# Editing a nanobody against a PKD domain-containing protein

The surface this nanobody covers is made of beta strands and their adjoining loops, with exposed hydrophobic side chains lying among acidic ones. It belongs to a PKD domain-containing protein, and the sequence used may be just one domain of it.

Target: MIGASKTQSVNSGLVTPIYTVSISPGFIEVFSDNGSSTSPFANSSVNNGVGPYEYLWTITGSDISIVTSTDSRTRFSASGFNSIYSEVATLTVTDKGNGDAQTSKNITVSFDFESGA

Starting nanobody: QVQLQESGGGSVQAGGSLTLSCAASGYTFSSYYMGWFRQAPGKENEGVAAIRRDGSYTTYADSVKGRFTISRDNAKDTVYLRMNSLKPEDTAIYYCASISRGGSFYDNIAYWGQGTQVTVSS

Structure prediction before any mutation:
């Protein structure tokens, strides 16, 4: 069976461009009174991918929670009292249309809890 | 009545240094978190650095970490951005901003500065 539109040359030194992922904003910093707080969305954008995509958010610590860990965007949440949490979240995107190729990107997430007066 | 006025912008060769200042008036500067944003032509506004009200904690975008330093002097109502090892991609209008409590760096801007141009040539 001959597919003229399927000439992806793997053996000629051609490298399929790795799709890129970006996260907006570049970092998240939440300024809160003591108690519980939720961040704005961290949004992903995928360039040069095929799709569809799968998403997974993970985070380095245990003080900050991921609200929607399998969505293309998530908020973060935390609770604290006169404390600062700073953790690194990683988004891993899997390009299901490109042989399950994965790309990861990091974002720093911080919550700064203090008394309001 | 509230005014944030940036200064210290200009043209510099790649690898050079600049220090931006932002003088505040008309409000209680020491009650606000402060930040620097930048916008290149045709691009979205991006956060660069943020500093706590008392100066005890700072946050940086990954693209500037290790090269830029934010500081503040609450006695002079001024926030600074020391920029070292400048690159052409740092070319932008730089804005200081005051951030209200109960929000986030990007969502709760109380006051914006007027902007100062930084141009980095290769």
């Amino acid at each position: 069976m001959i597919g003229a539109s399927k000439t992806q040359s793997v053996n000629s030194g051609l490298v399929t461009p790795i799709y890129t992922v970006s996260i907006s904003p570049g970092f998240i910093e939440v300024f809160s009174d003591n108690g519980s707080s939720t961040s704005p969305f961290a949004n992903s954008s995928v360039n040069n991918g095929v799709g569809p995509y799968e998403y997974l958010w993970t985070i380095t610590g245990s003080d900050i929670s991921i609200v929607t860990s399998t969505d293309s965007r998530t908020r973060f949440s935390a609770s604290g009292f006169n404390s600062i949490y700073s953790e690194v979240a990683t988004l891993t995107v899997t390009d299901k249309g490109n042989g399950d190729a994965q790309t990861s990107k990091n974002i720093t997430v911080s919550f700064d809890f203090e008394s309001g007066a | 009545q509230v005014q944030l006025q940036e200064s210290g912008g200009g043209s510099v060769q790649a690898g050079g240094s600049l220090t931006l200042s932002c003088a505040a008036s008309g409000y209680t500067f020491s009650s606000y978190y402060m930040g620097w944003f930048r916008q290149a032509p045709g691009k979205e506004n991006e956060g660069v650095a943020a500093i706590r009200r008392d100066g005890s904690y700072t946050t940086y975008a990954d693209s500037v970490k290790g090269r830029f330093t934010i500081s503040r002097d609450n006695a002079k109502d001024t926030v600074y951005l020391r920029m070292n090892s400048l690159k052409p991609e740092d070319t932008a209008i730089y804005y200081c901003a005051s951030i209200s409590r109960g929000g986030s760096f990007y969502d709760n801007i109380a006051y914006w500065g007027q902007g100062t141009q930084v141009t980095v040539s290769s």

One stretch of the target, P25 to D33, presents the rings of F27 and F31 and the acidic E29. Nearby lie I84, S86, T108, S110 and the acidic pair D112 and E114. The nanobody's CDR3 runs along the first stretch, while CDR1 and CDR2 reach the acidic pair.

All structures and binding outcomes here come from computation, and none has been measured. Each mutant is compared with the reference, the best design so far. Numbering is sequential along each chain, with no antibody scheme, and edits are always to the nanobody.

## Y33T, T59N and G102Y

Relative to the reference, this mutant seems to disfavor complex formation. In the starting design, Y33 touches the target's F31 and hydrogen-bonds to D112 and E114, T59 bonds to E29, and G102 pairs its backbone with F31. The mutant cannot be placed reliably, so the responsible edit is unknown.

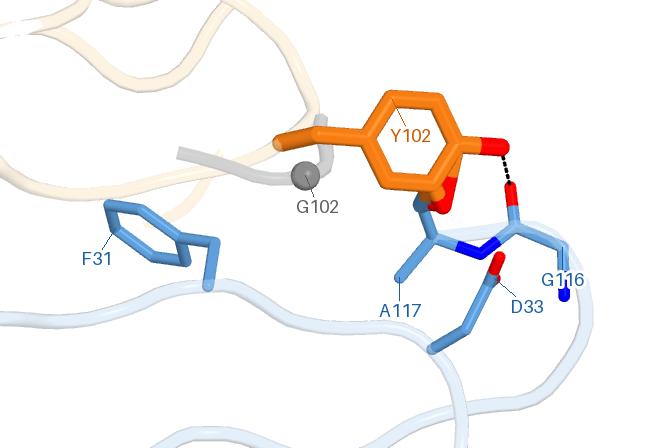
G102Y near target F31, D33, G116 and A117, with the old side chain gray, the new one orange and target residues blue. The close-ups each come from a single predicted structure, whose polar contacts are dashed; a bond that most other predictions lack is treated as absent in the text.

## R52K, R53H, G102L and G103M

The predicted verdict is destabilizing. Both CDR2 arginines form salt bridges to the target's E114, with R52 also reaching D112, and both glycines make backbone bonds to F31. Lysine has a shorter reach, histidine is mostly uncharged, and side chains could crowd the backbone pairing. With no trustworthy pose, these remain guesses.

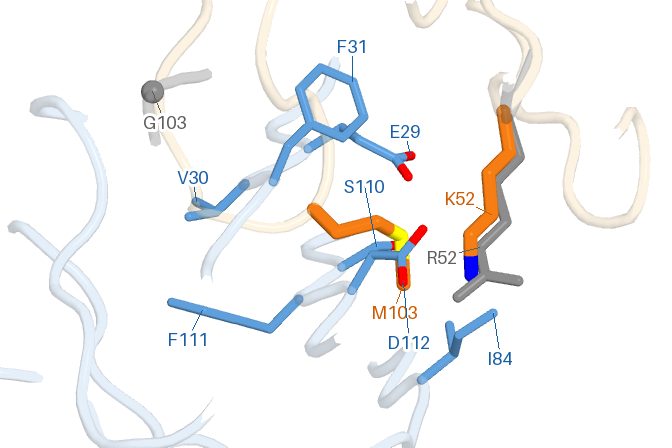
R52K and G103M laid onto the earlier design's pose, near target E29, F31, I84 and D112.

## R101T, G102L and Y106G

These CDR3 edits probably impair binding. In the reference, R101 forms a salt bridge with the target's D33, G102 bonds to F31, and Y106 rests on P25 while bonding to the F27 backbone. Losing both a charge and a ring could be costly, but the mutant's position is too uncertain to tell.

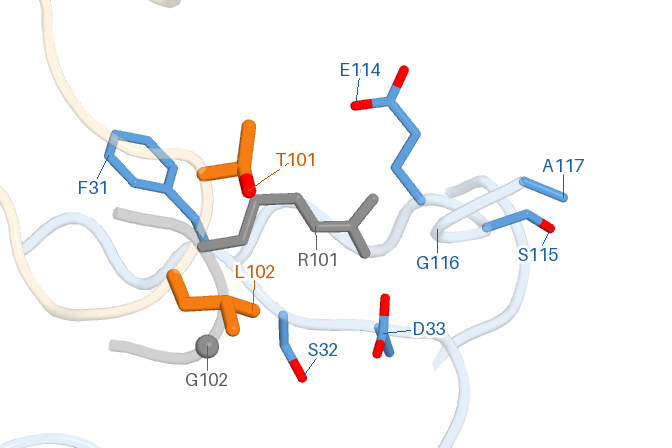
R101T and G102L beside target F31, D33, E114 and G116.

## Y33S, Y57R and R101K

The modelled outcome is a complex about as stable as before, and the reference stays. S33 keeps contact with the target's F31 but drops the bonds to D112 and E114. K101 finds no lasting partner, and Y106 loses its bond to F27. R57 retains I84 and S110 and trades a bond to S86 for a salt bridge with E29, which may offset the losses.

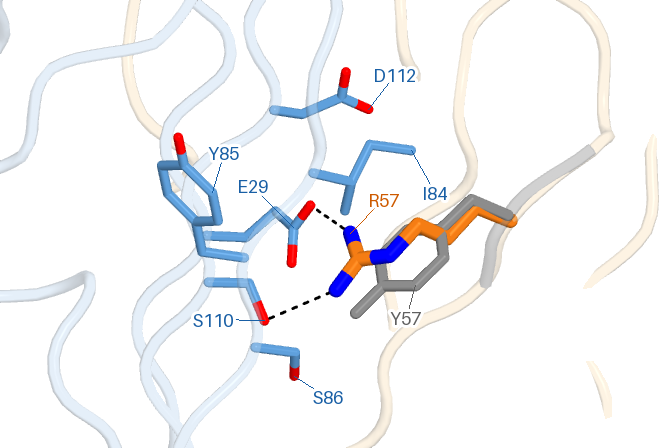
Y57R among target E29, I84, S86 and S110.

## Y57F, G102Y, S104N and F105L

The bottom line is improved predicted binding, and all four edits carry forward into a new reference. Without its hydroxyl, F57 lies against the target's I84, S86 and S110. Y102 exchanges glycine's backbone bond to F31 for contact with S32 and D33.

N104 keeps serine's neighbors, V30 and P40. L105 lets go of F31 but retains F27 and the backbone bond to E29. Elsewhere, the nanobody's A61 gains the target's G26, and D107 slips from P40. The tyrosine's added surface may help, though this mutant cannot separate the edits.

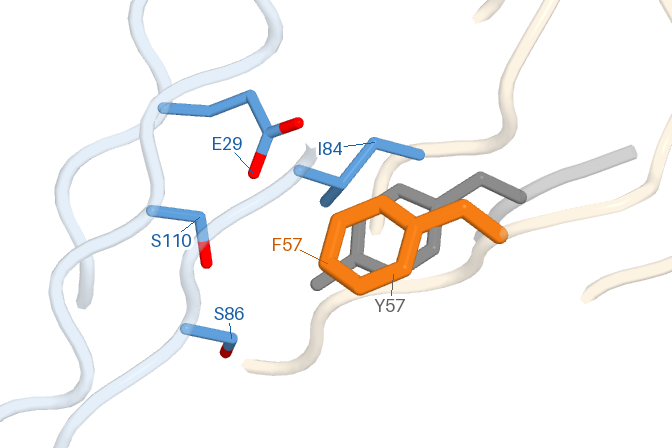
Y57F next to target E29, I84, S86 and S110.

## Y33H, R52Y, R101F and G103L

What these edits do to predicted binding is weaken it greatly. They replace Y33, which bonds to the target's D112; R52, which bridges to D112 and E114; R101, now against A117; and G103, paired with the F31 backbone. No dependable pose emerges. Removing two positive charges near an acidic patch is one plausible cause, and crowding at 103 another.

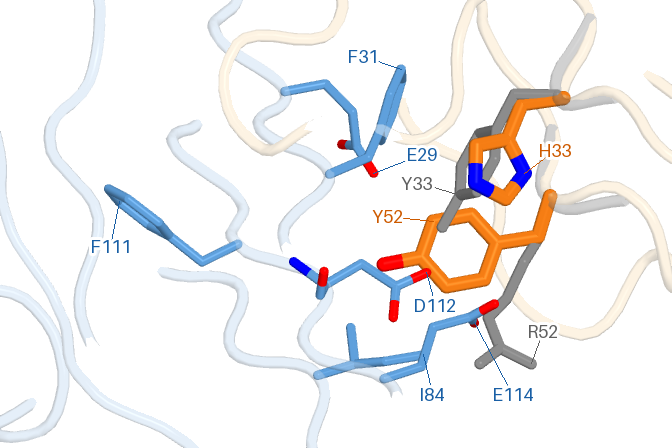
R52Y and Y33H laid onto the earlier design's pose, near target F31, I84, D112 and E114.

## F57M, N104S and D107S

Compared with the reference, this trio seems to strongly disfavor the complex. F57 covers the target's I84, S86 and S110, N104 meets V30 and P40, and D107 only grazes P40. Flexible methionine may replace the flat ring poorly, but the mutant has no reliable placement and the old contacts do not explain so large a drop.

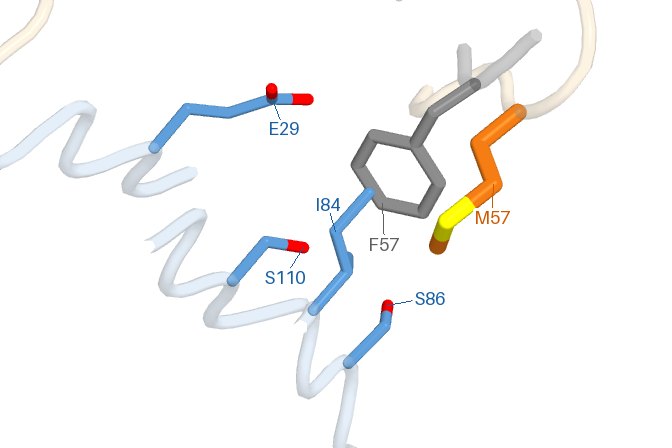
F57M facing target I84, S86 and S110.

## I99V

This single edit is predicted to stabilize binding, and it joins the reference. Isoleucine and valine both touch the target's F31, so the contacts do not explain the gain. Being one carbon shorter, valine may let CDR3 settle more comfortably around the ring.

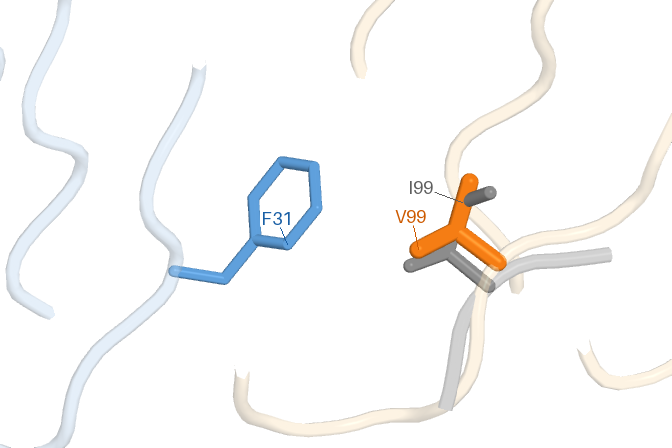
I99V against target F31.

## Y33L, T59L and Y106W

This combination probably impairs binding severely. In the reference, Y33 hydrogen-bonds to the target's E29 and D112, T59 to E29, and Y106 to the F27 backbone. Leucine side chains cannot make such bonds, and tryptophan changes the ring's shape. The mutant's pose is unresolved, leaving the blame undivided.

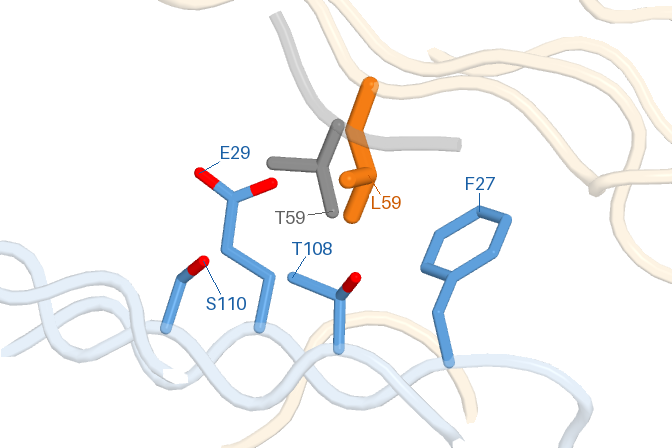
T59L near target F27, E29, T108 and S110.

## L105Q

The computed outcome is a much less stable complex. L105 in CDR3 sits against the target's F27 and pairs its backbone with E29. Glutamine could in principle keep that pairing, but it brings a polar amide to an aromatic surface. Although no credible pose confirms it, this suggests that position 105 needs a hydrophobic side chain.

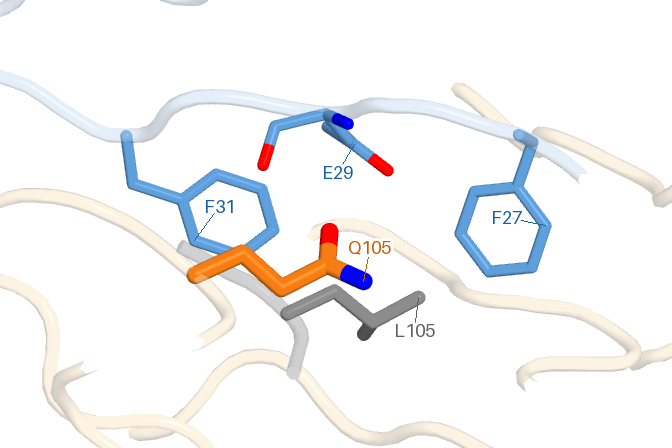
L105Q beside target F27, E29 and F31.

## S100E, Y102G and Y106G

On balance, predicted binding is poorer. E100, like serine, only brushes the target's F31. G102 regains its backbone bond to F31 but gives up tyrosine's contacts with S32, D33 and G116, while G106 leaves P25 and F27. R101 picks up F31 and a salt bridge to D33, apparently too little to repay the loss of two rings.

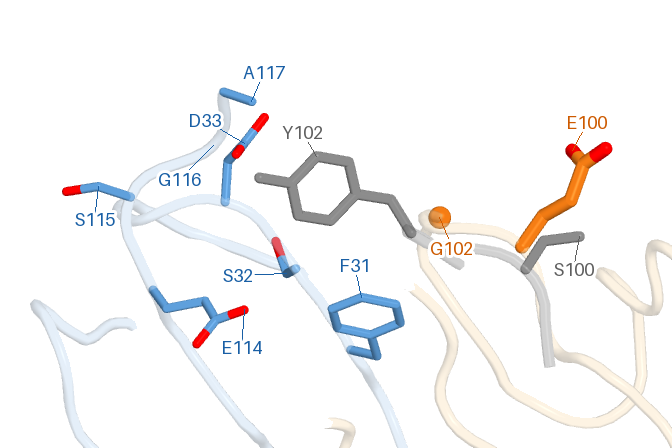
Y102G and S100E near target F31, S32, D33 and G116.

## Y102G

Alone, this reversion is expected to weaken binding sharply. Glycine again swaps the target's S32, D33 and G116 for the F31 backbone bond, and this time the pose shifts. R52 leaves D112 and E114 for E29, R53 reaches F31 and D112, and A50 loses F27.

Y102 therefore seems to help hold the nanobody in position. Why the previous mutant suffered less with the same edit is unclear.

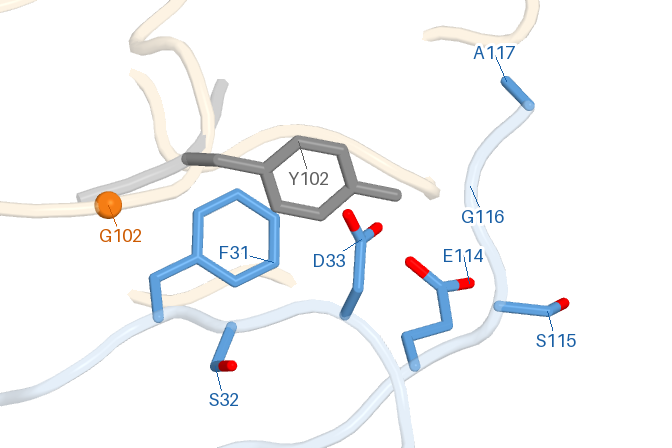
Y102G with target F31, S32, D33, E114 and G116.

## Y33A, T59N and S100E

Against the reference, these edits seem to favor complex formation, and all three are kept. A33 retains the target's F31 while surrendering E29 and D112. N59 preserves threonine's contacts with F27, T108 and E29 and adds hydrogen bonds to S110 and the I28 backbone. E100 has no persistent partner, and R101 moves from A117 to a salt bridge with E114.

Asparagine's amide both donates and accepts hydrogen bonds, which suits this polar spot, though no edit is isolated here. T59N and G102Y both appeared in the first, lower-ranked mutant, a reminder that a group's result is no verdict on each member.

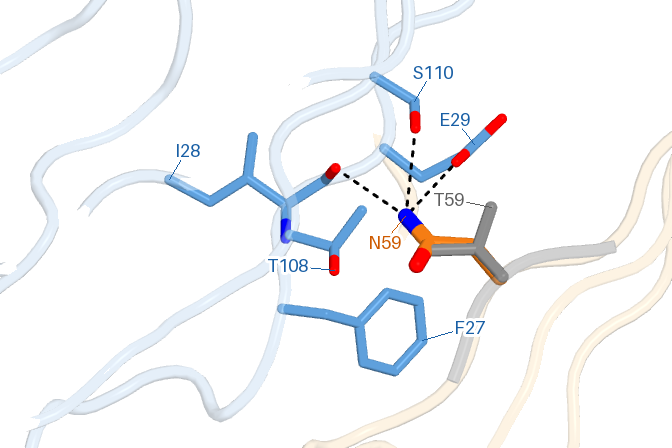
T59N among target F27, I28, E29, T108 and S110.

## Y106G

The computed verdict on this edit is destabilizing. Y106 covers the target's P25 and F27 and bonds to the F27 backbone, whereas glycine holds on to nothing. Lost packing and a floppier CDR3 are likely reasons, consistent with both earlier mutants that contained Y106G.

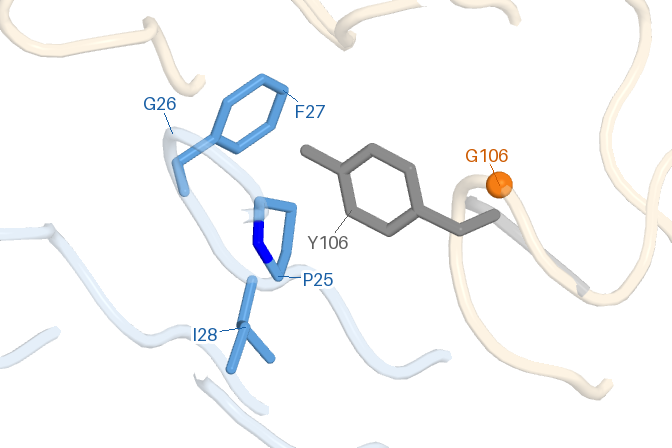
Y106G next to target P25, G26 and F27.

## L105F

Restoring phenylalanine probably makes little difference to binding, so leucine stays. Both touch the target's F27 and keep the backbone bond to E29. The nanobody's N59 loses T108 and its bonds to I28 and E29, with no evident net cost. Taken with L105Q, this suggests that hydrophobicity matters more at 105 than exact shape.

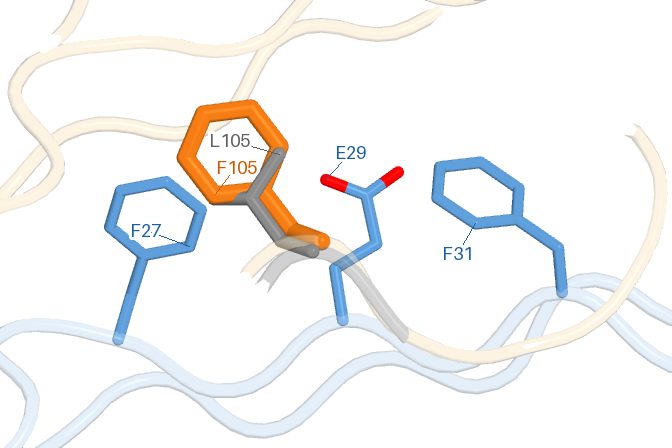
L105F beside target F27, E29 and F31.

## Y102S

The predicted result is a greatly destabilized complex. Y102 lies along the target's S32 and D33 and bonds to the backbone of E114 and G116. Serine makes only glancing contacts, and R101 loses its salt bridge to E114. A hydroxyl alone seems insufficient without the ring that fills the space and carries it to the target's tail.

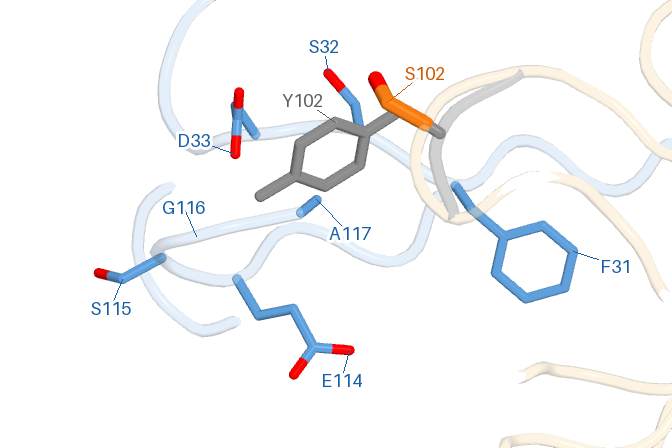
Y102S near target S32, D33, E114 and G116.

## N59L

The bottom line here is poorer modelled binding. Leucine touches the target's F27, E29, T108 and S110 but makes none of asparagine's hydrogen bonds. R101 also loses its E114 salt bridge, and Y106 its packing against F27. The side chains are similar in size, so polarity is the likely difference.

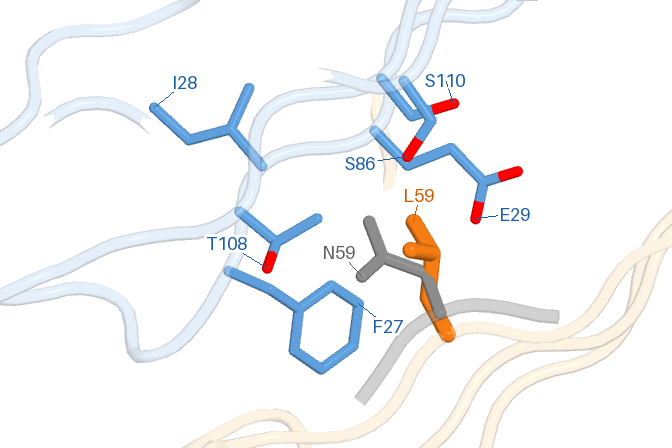
N59L among target F27, I28, E29, T108 and S110.

## What this target wants from a binder

The best design overall carries Y33A, Y57F, T59N, I99V, S100E, G102Y, S104N and F105L. Its predicted binding is far better than the starting design's, with moderate confidence in the modelled interface.

Final nanobody: QVQLQESGGGSVQAGGSLTLSCAASGYTFSSYAMGWFRQAPGKENEGVAAIRRDGSFTNYADSVKGRFTISRDNAKDTVYLRMNSLKPEDTAIYYCASVERYGNLYDNIAYWGQGTQVTVSS

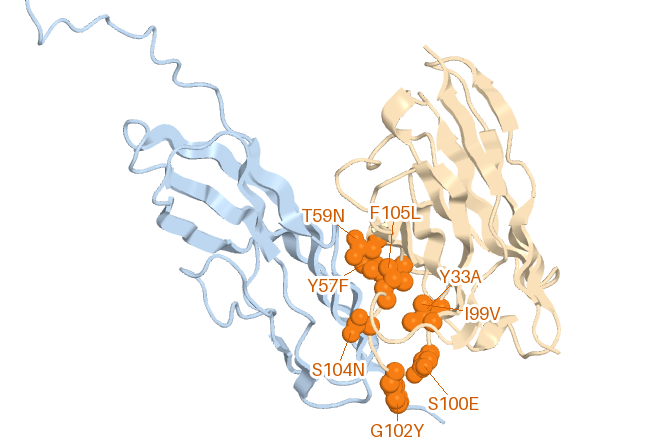
The final complex, with the target pale blue, the nanobody pale orange and side chains that differ from the start as orange spheres.

The predictions favor a CDR3 that pairs its backbone with the target's F31 and E29 through G103 and L105, with a tyrosine on either side. Y102 spans from S32 and D33 to the target's tail, and Y106 covers P25 and F27. Single edits also support leucine or phenylalanine at 105 against F27, valine over isoleucine at 99 against F31, and polar asparagine over leucine at 59 near E29 and S110.

Evidence elsewhere comes from grouped edits and is less certain. The favored design keeps R52, R53 and R101 facing the acidic patch of D112 and E114, and places F57 over I84. Position 33 can be as small as alanine.

The predictions argue against shrinking either CDR3 tyrosine, putting a polar side chain at 105 or removing the hydrogen bonding at 59. More tentatively, they discourage replacing R52 or adding bulk at G103.